Interviewer: The target is a bacterial tRNA/rRNA methyltransferase SpoU type domain-containing protein.

Target sequence: MNGECMYFGIGIEHGKNIENIGILWRTAENFGADFIFTVGARYKKHITDIYDSFQRVPLYNYRDIDDLYAHLPFGCRLVGVENSDGASDIRGYTHLDRAVYLLGAEDHGLTKKAASLCHETVLIPCEKGCFNVSVAASIIMYDRLFKTPAK

Starting minibinder: QKLSREAVELFFIDMLIAFPDASPEALDDILEFIEKFENDGIDEESLIKYFEEFAKKYGLDPEEQAEALAKAFEESRN

Predicted complex (target, then binder):
Amino acid sequence: MNGECMYFGIGIEHGKNIENIGILWRTAENFGADFIFTVGARYKKHITDIYDSFQRVPLYNYRDIDDLYAHLPFGCRLVGVENSDGASDIRGYTHLDRAVYLLGAEDHGLTKKAASLCHETVLIPCEKGCFNVSVAASIIMYDRLFKTPAK
Amino acid sequence: QKLSREAVELFFIDMLIAFPDASPEALDDILEFIEKFENDGIDEESLIKYFEEFAKKYGLDPEEQAEALAKAFEESRN
Repeated sequence: MNGECMYFGIGIEHGKNIENIGILWRTAENFGADFIFTVGARYKKHITDIYDSFQRVPLYNYRDIDDLYAHLPFGCRLVGVENSDGASDIRGYTHLDRAVYLLGAEDHGLTKKAASLCHETVLIPCEKGCFNVSVAASIIMYDRLFKTPAK
Repeated sequence: QKLSREAVELFFIDMLIAFPDASPEALDDILEFIEKFENDGIDEESLIKYFEEFAKKYGLDPEEQAEALAKAFEESRN
């Protein structure tokens, strides 16, 4: 395991726009993610058919949220990214040492089941709407990077 | 003319990659800008101006950052 106590993955539930996971895959290593993943993806094309040359961080495809939850890496907690009641504002959020960040679909956010399984939920403040999922993922990873300074 | 959403999103992601030591103030600035884009859109001239102002505020060399971003785009297409 890279960095005995620091480890994280980041991924998208029910992704519809394949460009979003491609963007995430492109940037994941630069932000220090240990893996990226999909949960029940709705993409019309195979991700590796389009982004094979960008394969720097492992990509895992989970059938559904139960599949992801059953295979969380050791010590990892599931952290949902969603503007919901009880979510912590990212600006004051302390990232867990071992975490799996889960973002919702472009058109409907996290499923109710996925949200119910999250151990914690963080929101990115936005007054007039939602951030695009790939931008939200990058903001989460960027925030984690400057709040967790150890290599 | 307004840039495509994808072009602006890729630019912001590349800007974040180029500036990994940003303070909480930089995060607030980035969030404010992205929210304006999500509501109002942006053309190429405005995006370049925003990046230049951001780079100046945080001590980045905008020419070096633009060159690095261009190389990353070229490599990412393969």

Designer: All structures and outcomes here are predicted, not measured, and real binding may differ.

Interviewer: The first variant combines p.Glu9Arg, p.Ile17Gln, p.Phe19Trp and p.Glu35Leu in the binder. Originally, Glu9 touches target Val135, Ile17 meets target Asn30 and Phe31, Phe19's backbone hydrogen-bonds to target Tyr142, and Glu35 lies against target Cys126 to Lys128. What happens?

Designer: Predicted affinity is lower, so the starting design remains the reference. No reliable binding pose emerges, and no single mutation can be blamed.

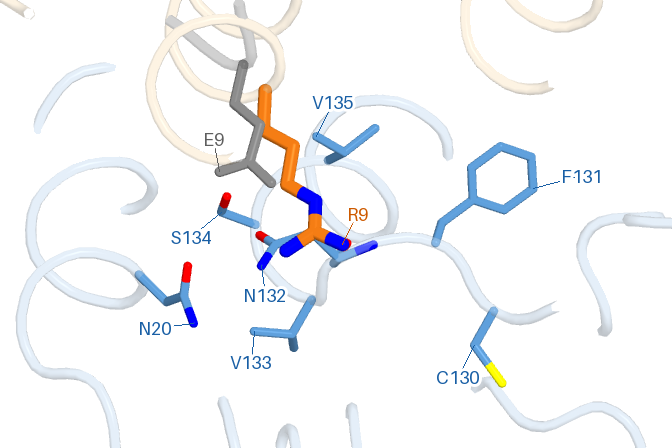
Mutation p.Glu9Arg overlaid on the earlier pose, with the old side chain gray, the new one orange, and target residues, including Asn132 and Val135, blue. In every panel, a dashed line is a polar contact in that particular model; the discussion ignores those that don't recur across predictions.

Interviewer: What about p.Glu35Asn alone? In the binder's second helix, Glu35 hydrogen-bonds to the backbone of target Glu127 and Lys128, near Glu127's negative charge.

Designer: It is expected to enhance affinity and becomes the reference. Asn35 keeps the Glu127 backbone bond, probably with less repulsion. The pose shifts, letting binder Arg5 and Glu6 form hydrogen bonds too.

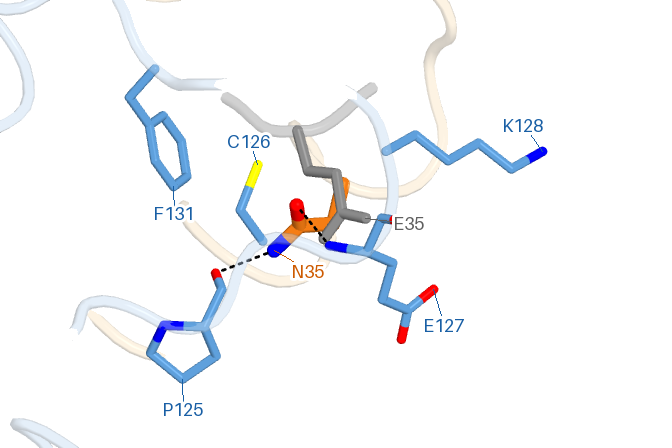
Mutation p.Glu35Asn beside target Cys126, Glu127 and Lys128.

Interviewer: And p.Ile17Lys, in the first helix, where isoleucine rests against target Asn30 and Phe31?

Designer: That variant is expected to be a much weaker binder. Its placement is uncertain, but a charge may suit Phe31's aromatic surface poorly.

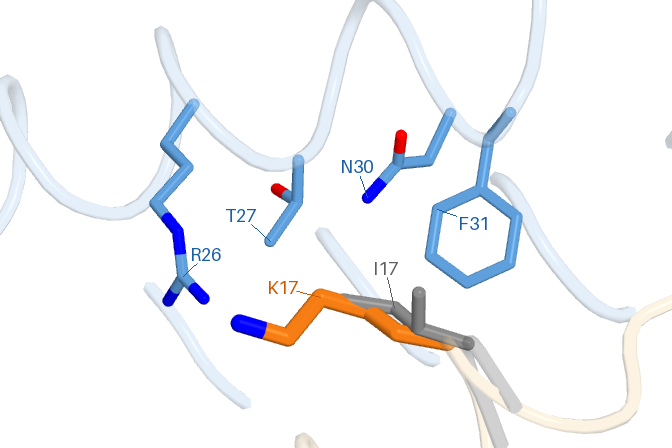
Mutation p.Ile17Lys near target Asn30 and Phe31.

Interviewer: How does p.Leu16Gln fare? The leucine contacts target Tyr142.

Designer: Predicted affinity is lower, so leucine stays. Without a dependable pose, I can only suggest that this design needs its hydrophobic contact.

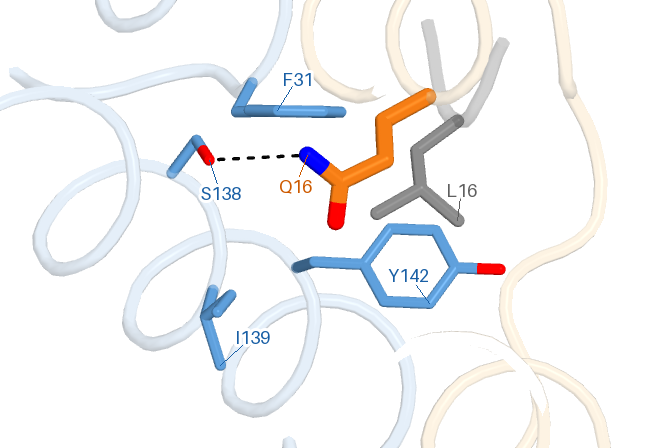
Mutation p.Leu16Gln near target Ser138 and Tyr142.

Interviewer: What does p.Pro20Lys do? The proline has no consistent target contact.

Designer: Predicted affinity is higher, making this the reference. Lys20 hydrogen-bonds to target Asn30's backbone and lies against Phe31 and Leu145. Its reach probably helps, as may removing a helical proline. Binder Phe12 gains contacts with target Val135 and Ile139, while binder Arg5 and Glu6 lose their bonds.

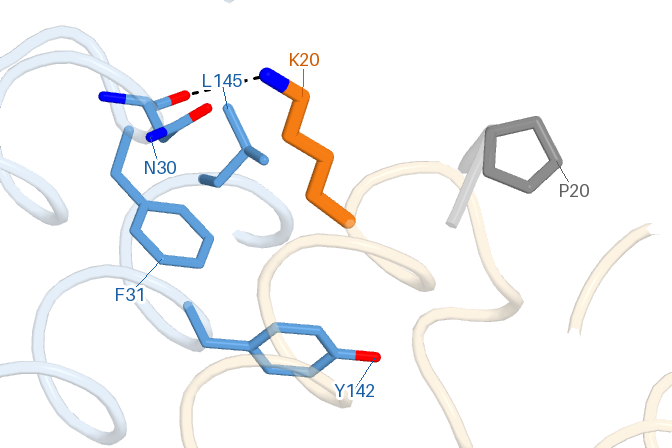
Mutation p.Pro20Lys by target Asn30, Phe31 and Leu145, with the old binder overlaid on the new pose.

Interviewer: Binder Leu16 now touches target Ser138, Ile139 and Tyr142. What does p.Leu16Gln do here?

Designer: It is expected to reduce affinity sharply and is dropped. The binder cannot be placed reliably; leucine's broader packing may make it harder to replace here.

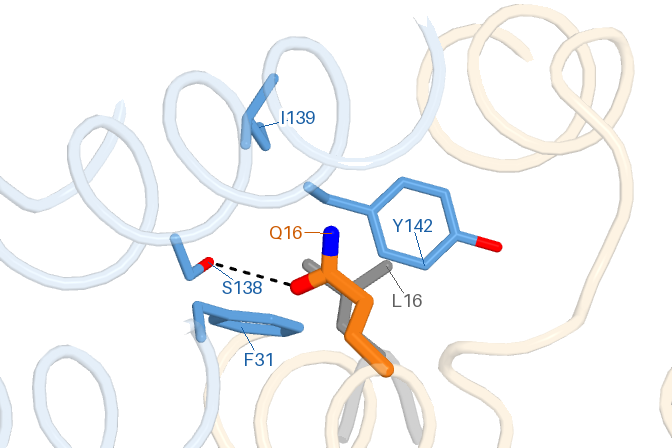
Mutation p.Leu16Gln among target Ser138, Ile139 and Tyr142.

Interviewer: And p.Ile34Ala, where isoleucine meets target Phe131?

Designer: This is expected to be a stronger binder and becomes the reference. Alanine still touches Phe131, and binder Ile13, Phe37 and Glu38 gain contacts. The smaller side chain may let the helices settle closer to the target.

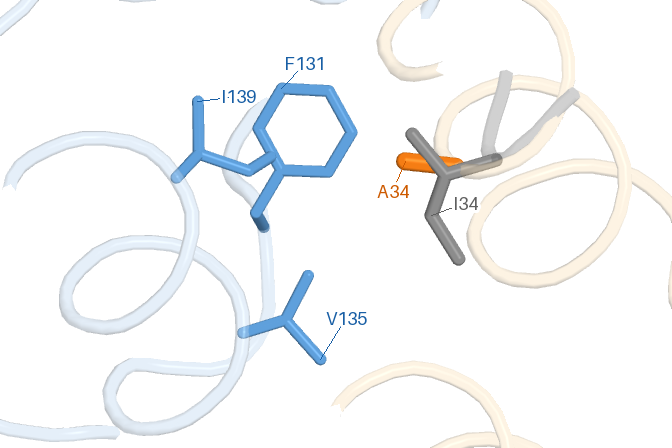
Mutation p.Ile34Ala beside target Phe131 and Val135.

Interviewer: With that in place, what about p.Ile17Lys? Isoleucine still meets target Asn30 and Phe31.

Designer: Predicted affinity is far lower. Lysine reaches target Thr27, Asn30 and Phe31, but binder Asp14 loses its salt bridge to target Arg26. The added positive charge may disturb that pairing.

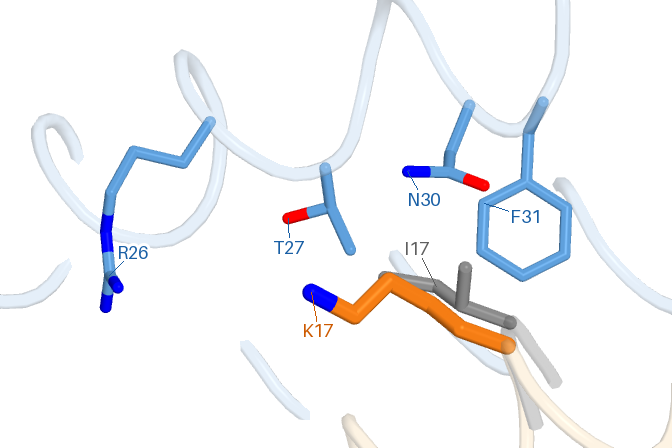
Mutation p.Ile17Lys with target Arg26, Thr27, Asn30 and Phe31.

Interviewer: What about p.Ala22Ser, in the binder loop, where alanine grazes target Phe146?

Designer: Predicted affinity is essentially unchanged, and the reference stands. Serine finds no lasting partner, and contacts gained by binder Glu25 and Leu27 bring no evident benefit.

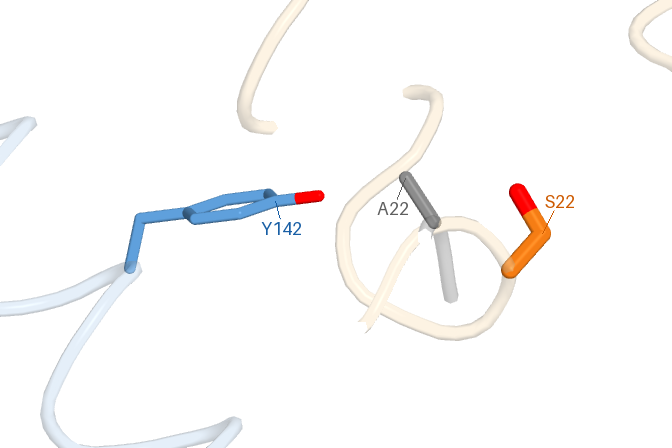
Mutation p.Ala22Ser near target Tyr142.

Interviewer: Now take p.Leu16Gln, p.Glu25Asn, p.Ile30Leu and p.Glu38Asn together. Leu16 touches target Ser138, Ile139 and Tyr142, Glu25 has no stable partner, and Ile30 meets target Tyr142. Glu38 touches target Phe131 and hydrogen-bonds to Asn132's backbone.

Designer: The combination is expected to enhance affinity, and all four enter the reference. Gln16 hydrogen-bonds to target Ser138, Asn25 to target Asp143, and Asn38 to target Lys128's backbone. Leu30 stays against target Tyr142, which gains a bond to binder Ala26's backbone.

Removing negative charges near target Asp143 and Glu127 may help. Glutamine alone lowered predicted affinity twice, so either it fits these new surroundings or the other mutations outweigh its cost.

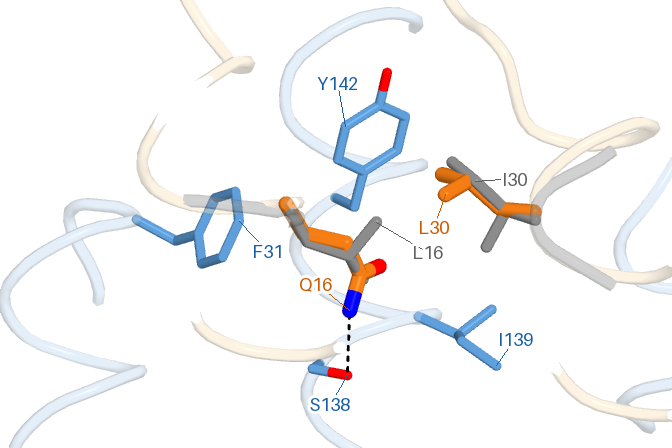
Mutations p.Leu16Gln and p.Ile30Leu around target Ser138 and Tyr142.

Interviewer: How does this reference respond to p.Ile17Lys, with isoleucine still against target Asn30 and Phe31?

Designer: The variant is expected to be a weaker binder. Lysine retains Asn30 but loses Phe31, and gains elsewhere apparently fail to compensate.

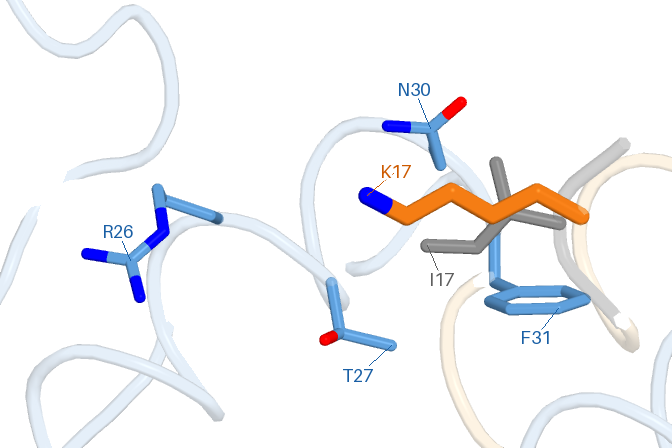
Mutation p.Ile17Lys beside target Asn30 and Phe31.

Interviewer: And p.Glu9Ala? The glutamate lies along target Asn132 and Val135.

Designer: It is expected to reduce affinity, so glutamate stays. Alanine only brushes those residues, probably being too short. Binder Asn39 also loses its hydrogen bond to target Glu127.

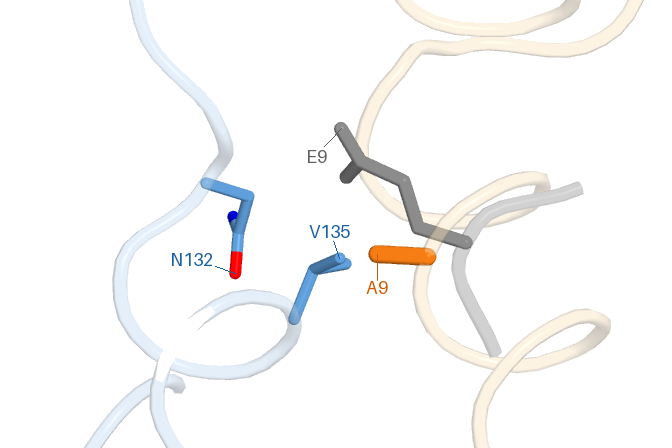
Mutation p.Glu9Ala beside target Asn132 and Val135.

Interviewer: What about p.Phe19Met? The phenylalanine currently makes no persistent target contact.

Designer: Predicted affinity is higher, and this becomes the reference. Methionine settles against target Tyr142, as does binder Ala26. A flexible chain may fit where the rigid ring could not.

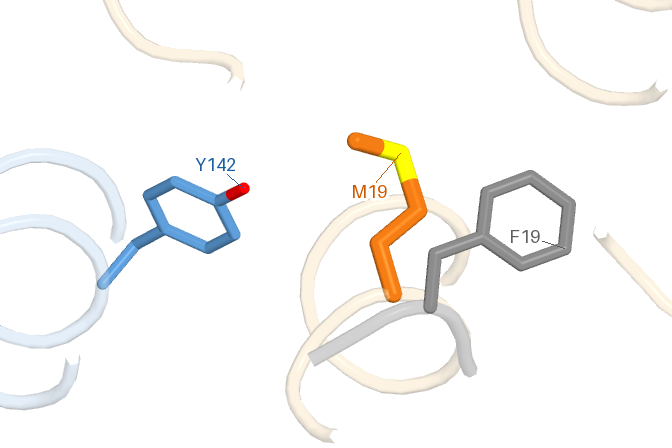
Mutation p.Phe19Met beside target Tyr142.

Interviewer: With methionine present, what happens with p.Ile17Lys, at the same contact with target Asn30 and Phe31?

Designer: Predicted affinity is lower, and isoleucine remains. The Phe31 contact disappears, and binder Met19 leaves target Tyr142. In every setting tried, this site seems to prefer the hydrophobic side chain.

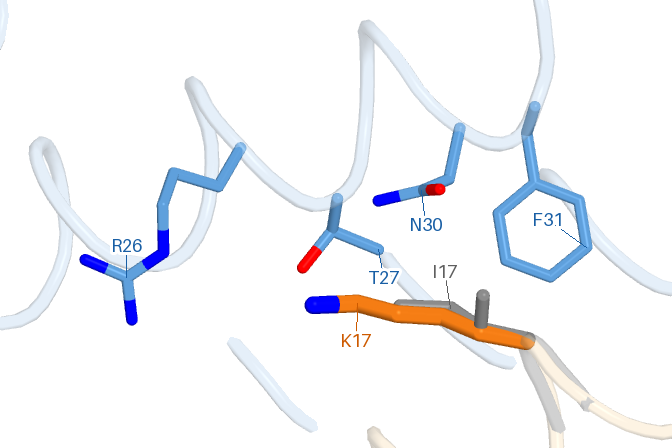
Mutation p.Ile17Lys near target Thr27, Asn30 and Phe31.

Interviewer: And p.Pro62Glu, in the fourth helix? That proline has no regular contact with the target.

Designer: It is expected to reduce affinity greatly and is dropped. No trustworthy pose emerges, and the contacts don't explain why. An effect on the binder's fold is possible.

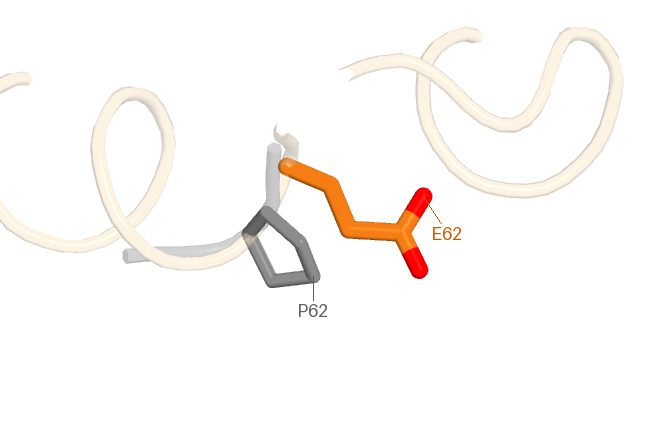
Mutation p.Pro62Glu overlaid on the earlier pose, with no target residue close enough to draw.

Interviewer: What does p.Leu31Ile do? The leucine touches target Arg91, Pro125 and Ile139.

Designer: Predicted affinity is about the same, so the reference keeps leucine. Isoleucine exchanges target Ile139 for Ile124, apparently an even hydrophobic trade.

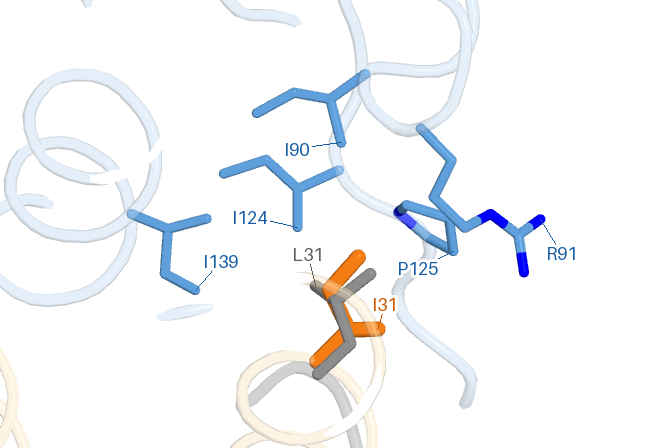
Mutation p.Leu31Ile among target Arg91, Ile124, Pro125 and Ile139.

Interviewer: Which design is best overall?

Designer: The one carrying p.Leu16Gln, p.Phe19Met, p.Pro20Lys, p.Glu25Asn, p.Ile30Leu, p.Ile34Ala, p.Glu35Asn and p.Glu38Asn. It is expected to be a much stronger binder than the start, with a confidently predicted interface.

Its sequence: QKLSREAVELFFIDMQIAMKDASPNALDDLLEFANKFNNDGIDEESLIKYFEEFAKKYGLDPEEQAEALAKAFEESRN

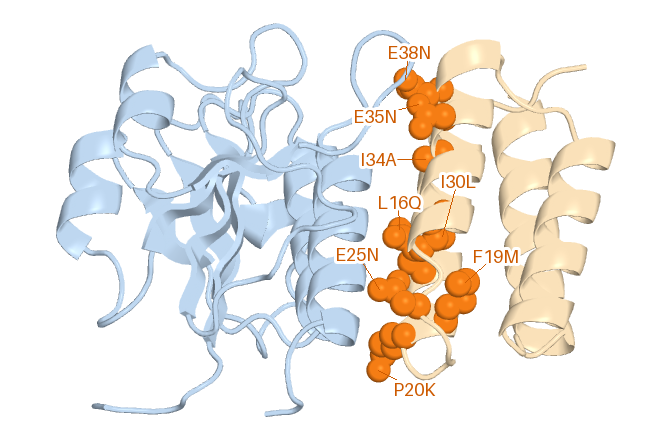
The final complex, with the target pale blue, the binder pale orange, and side chains that differ from the start as orange spheres.

Interviewer: So what does this target want from a binder?

Designer: Along the binder's first helix, the predictions favor hydrophobic Ile17 against target Phe31, flexible Met19 against target Tyr142, and long side chains at positions 9 and 20. Binder Phe12 and Ile13 add packing, while Asp14 pairs with target Arg26.

In the second helix, they favor a small residue at 34 against target Phe131, neutral Asn35 bonding to the target backbone near Glu127, and leucine or isoleucine at 31. Binder Gln16, Asn25, Leu30 and Asn38 are supported only as a set.

They argue against lysine at 17, alanine at 9, glutamine at 16 on its own, and glutamate at either 35 or the more distant position 62.